Student: The target is a type II secretion system lipoprotein from Gammaproteobacteria.

Target sequence: MLAQSSGTTVKMTIISEAGTQTTQTPDAFLTSYQRQMCADPTVKLMITEGINYSITINDTRTGNQYQRKLDRTTCGIVKA

Starting minibinder: SEEETVRELDRIIDEAIASGVTLEGADAVVDELVSVLEKNGFDFGNVNDLMVLTKAISKLLLKIKKN

Here is the predicted structure of the unmutated complex.
């Protein structure tokens, strides 16, 4: 796991290795993560304050990379 | 427990803020937050555990910005 900050961006990279027991594909994991983060009242507030998120999974079994960005647009946060 | 661990993260964040951490210095604090969670058995392949880390980092950055 590599976690960094760049200004107001929270950047995380997760390495998914062979032999790791998991019940979710990277795509399913990131979809669940995005859904739960975007619904969380604390996260909504932080996005409104200008925080954004970039999550990357590098799957070493396949060599595939999966990424999700969370911000006002991708979370569907509408100003009232 | 998760609650005790989150309180430790909050303490680390508050101490860093009190010491005058900047955005340039934030990654060292982030490394400490990650280390505490790993030592307490958190698994970042679990959505809930990853959210704990993510929200702690967000709190740190927001407090730096406001300080």
């Amino acid at each position: 796991m590599l976690a960094q900050s760049s200004g107001t961006t929270v950047k995380m990279t997760i390495i998914s290795e062979a032999g790791t027991q998991t019940t979710q594909t990277p795509d399913a994991f990131l979809t669940s993560y995005q859904r739960q983060m975007c619904a969380d009242p604390t996260v909504k507030l932080m996005i409104t304050e200008g925080i954004n998120y970039s999550i990357t999974i590098n799957d070493t079994r396949t060599g595939n990379q999966y990424q999700r960005k969370l911000d006002r647009t991708t979370c569907g946060i509408v100003k009232a | 427990s998760e609650e005790e661990t989150v309180r430790e993260l909050d303490r680390i964040i508050d101490e860093a803020i009190a010491s005058g951490v900047t955005l340039e210095g934030a990654d060292a604090v982030v490394d400490e937050l990650v280390s505490v969670l790993e030592k307490n058995g958190f698994d970042f392949g679990n959505v809930n555990d990853l959210m704990v880390l993510t929200k702690a980092i967000s709190k740190l950055l927001l407090k730096i910005k406001k300080n």

Tutor: Every structure and outcome here is computed, and nothing is measured in an experiment.

Student: What does F to W at position 44 of the binder do?

Tutor: It ranks about the same, so the starting design remains the baseline. Either ring in this loop rests against the target's M1, and the larger one seems to add little.

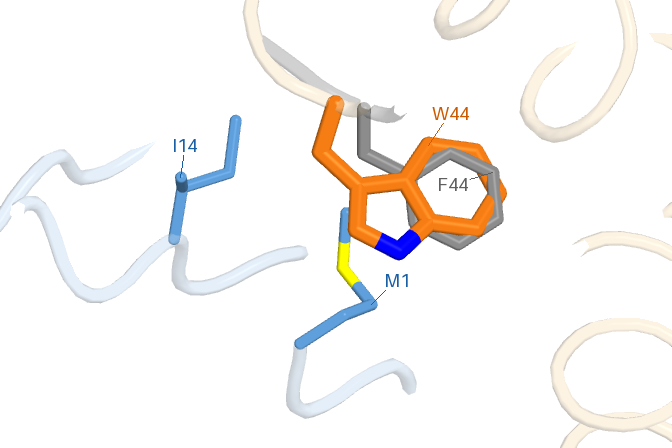
F to W at position 44, with the old side chain gray, the new one orange, and target residues M1 and I14 blue. The close-ups each come from a single predicted structure, whose polar contacts are dashed; a bond that most other predictions lack is treated as absent in the text.

Student: And L to K at position 23?

Tutor: Computed binding hardly moves, and the baseline stays. This helix 2 leucine only grazes the target's S5 and G7, and lysine finds no lasting partner, so there is probably little to lose.

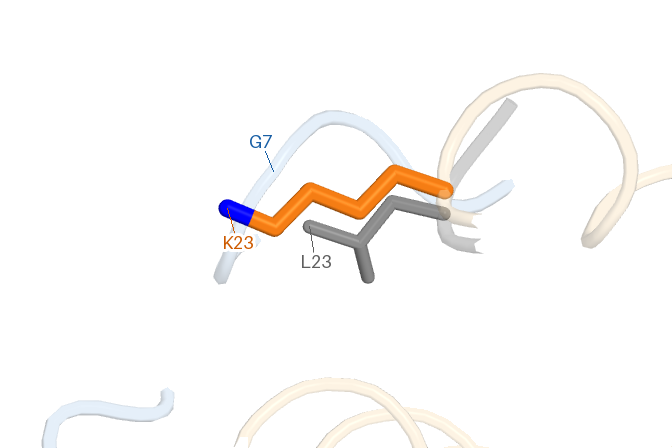
L to K at position 23, beside the target's G7.

Student: What about V to I at position 30?

Tutor: That ranks better and becomes the baseline. Valine in helix 2 touches the target's A3, while isoleucine, one carbon larger, also reaches Q4. Fuller packing against that strand may explain the gain, though the binder's K66 also picks up a salt bridge to the target's E49.

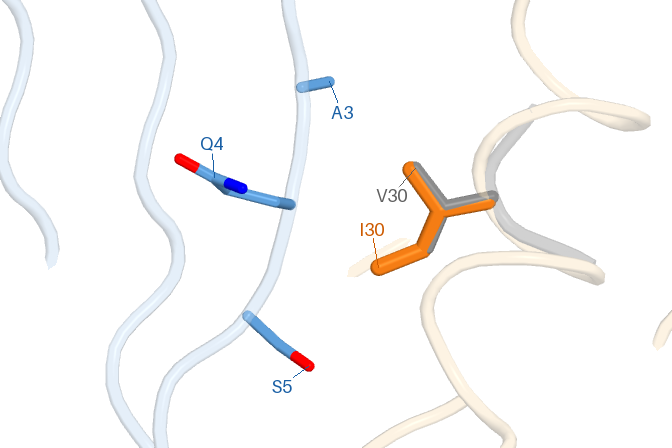
V to I at position 30, with target residues A3, Q4 and S5.

Student: How does M to R at position 51 fare?

Tutor: Computed binding goes down sharply. From helix 3, methionine nestles against the target's Y33, Q36, M37 and D40, whereas arginine keeps only M37. It forms no salt bridge with D40, so its charge may go uncompensated in a partly nonpolar site.

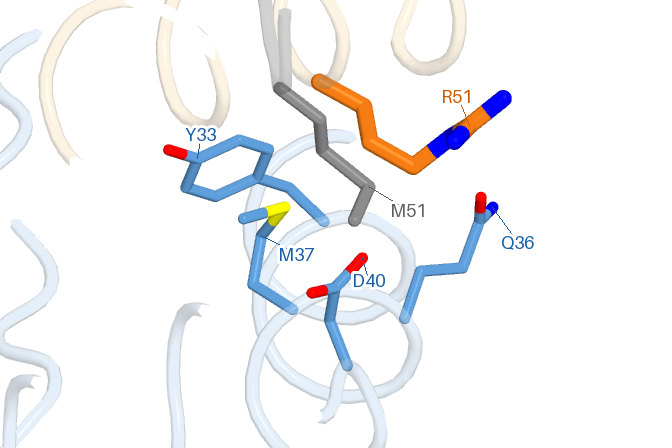
M to R at position 51, among target residues Y33, Q36, M37 and D40.

Student: And M to L at position 51?

Tutor: This also ranks far worse. Leucine is nonpolar, yet of the same four target residues it too holds only M37. Shape evidently matters as well: a shorter, branched chain may be unable to follow methionine's path.

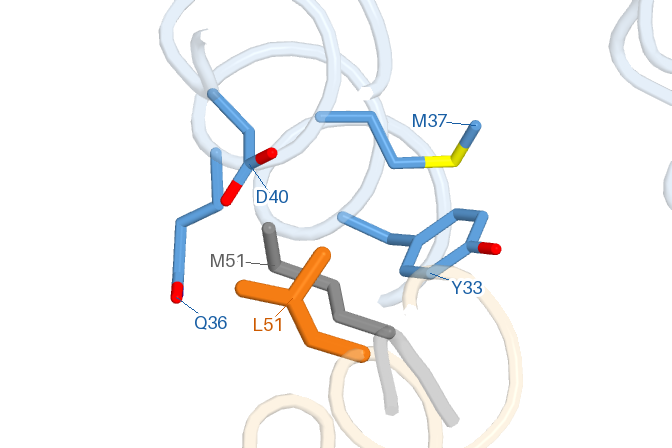
M to L at position 51, with the target's Y33, Q36, M37 and D40.

Student: Suppose one step combines L to S at position 53 and K to R at position 55?

Tutor: The calculation disfavors the pair. In helix 3, serine only brushes the target's M12, where leucine sits firmly. Arginine preserves the salt bridge to the target's D40 but gives up lysine's packing against T42 and V43. Either loss could be responsible.

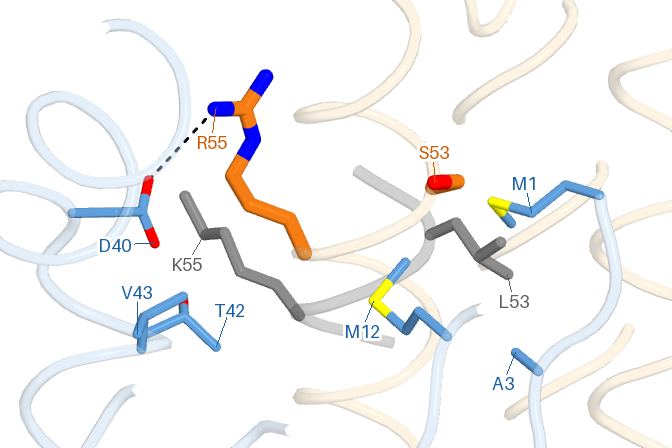
L to S at position 53 and K to R at position 55, with target residues including M12, D40, T42 and V43.

Student: What about D to E at position 27 with V to D at position 47?

Tutor: Together they rank far worse. Glutamate in helix 2 still touches the target's Q4 but loses aspartate's hydrogen bonds to the side chain and backbone of S5. In helix 3, the new aspartate hydrogen-bonds to the target's S32 and Q36, yet puts a charge against F29 and Y33. Shedding water there is probably costly, but this step cannot separate the two effects.

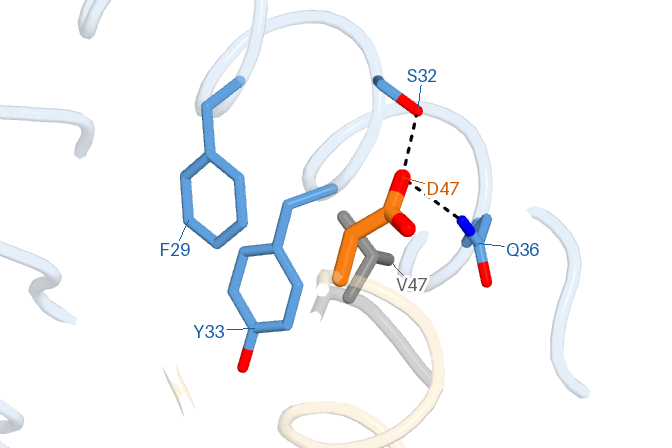
V to D at position 47, with target residues F29, S32, Y33 and Q36.

Student: What happens with L to K at position 53?

Tutor: It is strongly disfavored by the calculation. Lysine still meets the target's M12 and adds M1, so its own contacts do not explain the drop. A charge beside two methionines may be the trouble, and the binder's D27 and L61 also lose some packing.

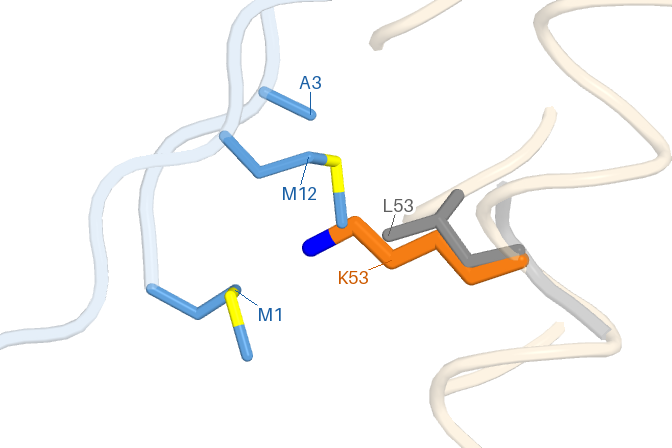
L to K at position 53, near the target's M1, A3 and M12.

Student: And M to F at position 51?

Tutor: Computed binding goes down steeply, so methionine stays. The ring retains the target's Q36, M37 and D40 but misses Y33, and the binder's L50 and L53 come off the target's M12. All three replacements share those losses, which suggests that methionine helps seat this stretch of helix.

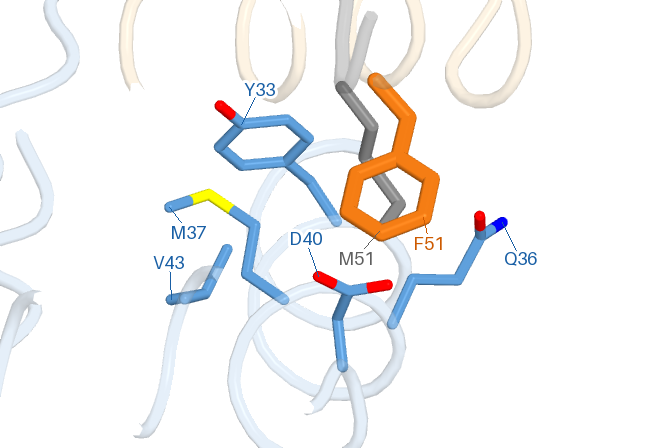
M to F at position 51, with target residues Y33, Q36, M37, D40 and V43.

Student: How about S to M at position 58?

Tutor: It ranks worse. This helix 3 serine lies against the target's M46 and hydrogen-bonds to Y53. Methionine keeps M46 and reaches V43 and I51, but loses Y53. The added nonpolar contact apparently does not repay the loss of a small polar fit.

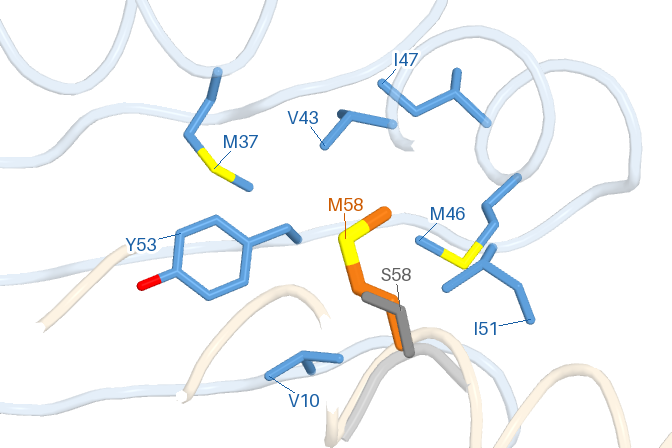
S to M at position 58, with target residues including V43, M46, I51 and Y53.

Student: What comes of V to D at position 47 plus L to W at position 53?

Tutor: The calculation heavily disfavors this step. Aspartate again bonds to the target's S32 and Q36, but now loses Y33. Tryptophan spreads over the target's M1, A3 and M12, while the binder's L50 and T54 lose touch with that M12. Charge, crowding or both may be at fault, since neither substitution appears alone.

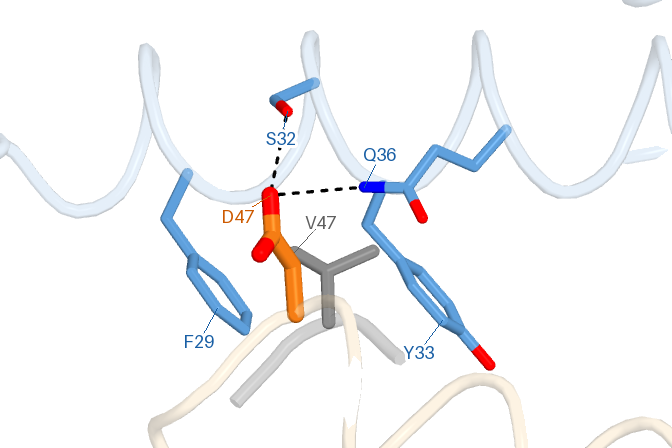
V to D at position 47, beside the target's F29, S32, Y33 and Q36.

Student: And G to D at position 45?

Tutor: The ranking is essentially unchanged, and the baseline keeps glycine. This loop residue only skims the target's F29. Aspartate adds equally faint contacts with I14, T20 and Q21, as might be expected at the rim of an interface.

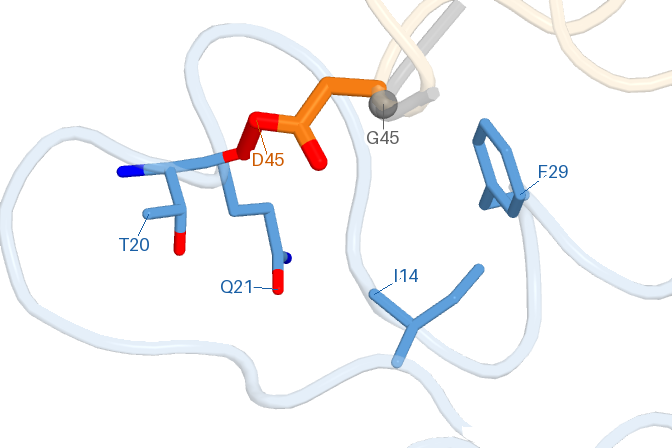
G to D at position 45, with target residues I14, T20, Q21 and F29.

Student: What does S to V at position 58 do?

Tutor: It ranks far worse. Valine touches the target's T42 and M46 but, like methionine, loses Y53. The binder's T54 takes up a hydrogen bond to that tyrosine without rescuing the design. Both replacements suggest that serine's small size, its hydroxyl or both matter here.

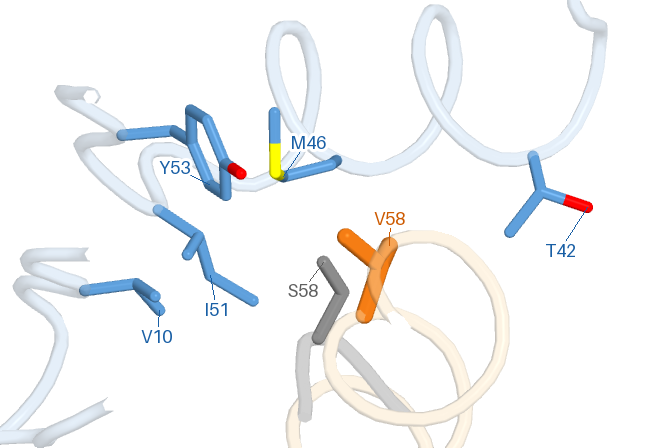
S to V at position 58, with target residues including T42, M46 and Y53.

Student: How does L to E at position 62 compare?

Tutor: Computed binding goes down. In the baseline, this helix 3 leucine leans on the target's M46 and E49, and glutamate keeps only M46. Repulsion from the similarly charged E49 is a plausible cause.

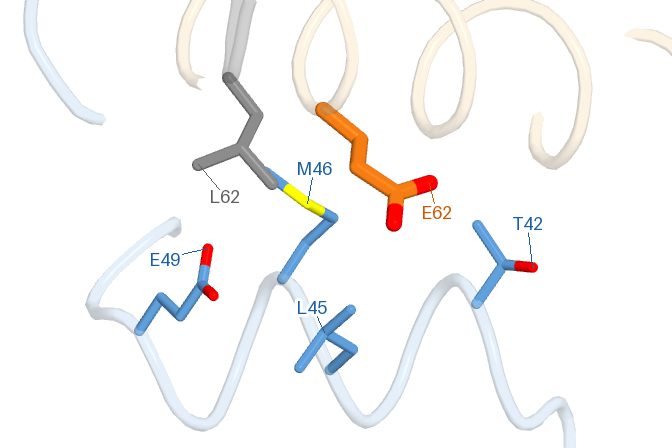
L to E at position 62, near the target's T42, L45, M46 and E49.

Student: And L to F at position 23?

Tutor: The calculation favors it, and it joins I30 in the baseline. Where leucine hardly reaches the target, phenylalanine settles against the target's loop residues G7 and T8. Glycine leaves the backbone exposed, which may suit a flat ring. The binder's L61 also gains contact with the target's V10.

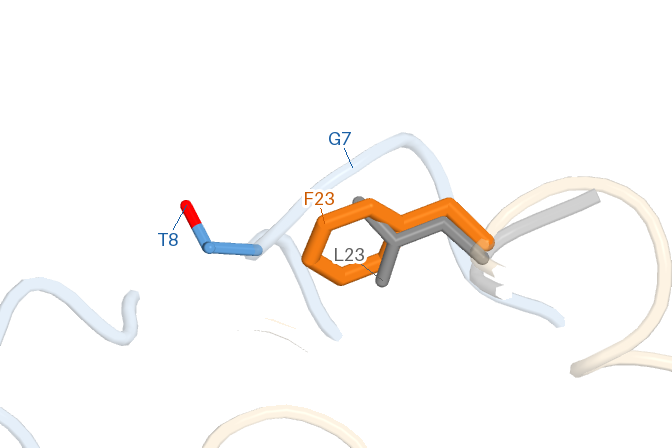
L to F at position 23, with target residues G7 and T8.

Student: What about T to S at position 54 with K to R at position 66?

Tutor: Computed binding goes up, and both helix 3 substitutions enter the baseline. Serine keeps threonine's hydrogen bond to the target's Y33 and its packing against M37 and Y53, but lets go of M12. Arginine maintains the salt bridge to the target's E49, and the binder's V47 adds contact with the target's S32. These small shifts do not clearly explain the gain, and neither substitution can be credited alone.

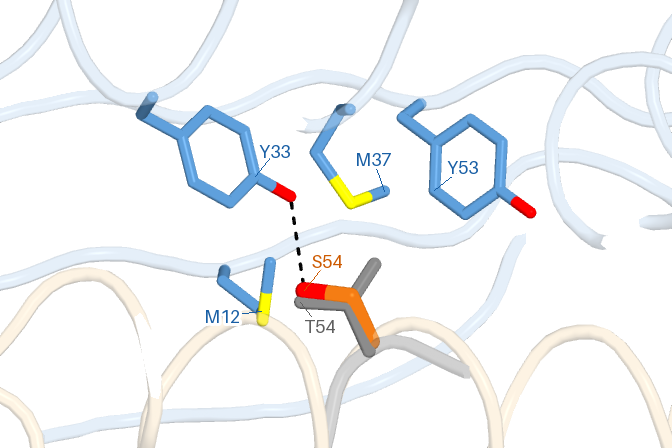
T to S at position 54, with the target's M12, Y33, M37 and Y53.

Student: Which design is best overall?

Tutor: The one carrying F23, I30, S54 and R66. It ranks far better than the start, and its interface is predicted with confidence.

Its sequence: SEEETVRELDRIIDEAIASGVTFEGADAVIDELVSVLEKNGFDFGNVNDLMVLSKAISKLLLKIKRN

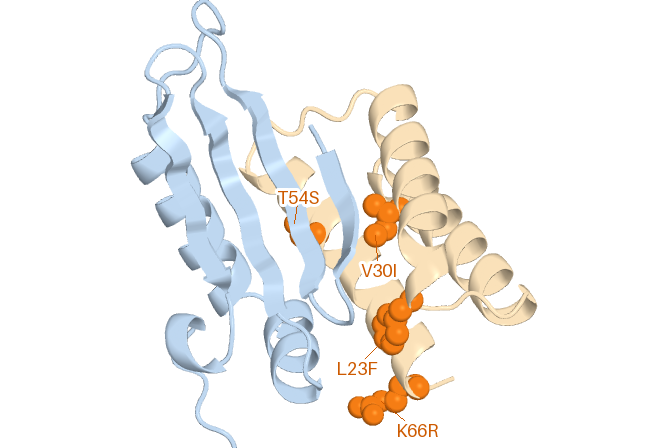
The whole final complex, with the target pale blue, the binder pale orange, and side chains that differ from the start as orange spheres.

Student: So what does this target want from a binder?

Tutor: The predictions favor a closely fitted, largely nonpolar face on helix 3. That means flexible methionine at position 51, leucine at 53 and 62, and probably valine at 47. The binder's L50, I57 and L61 add packing, though no step varies them. Small hydroxyl side chains at 54 and 58 bond to the target's Y33 and Y53, and positive ones at 55 and 66 pair with its D40 and E49.

On helix 2, they favor larger nonpolar residues, phenylalanine at 23 and isoleucine at 30, flanking the aspartate at 27 that bonds to the target's S5. Loop positions 44 and 45 tolerate the substitutions tried.

They argue against charge at 53, an acid at 62 and possibly 47, methionine or valine at 58, and replacing the methionine at 51 even with leucine or phenylalanine. Extra bulk looks most useful where it adds packing while leaving the existing fit intact.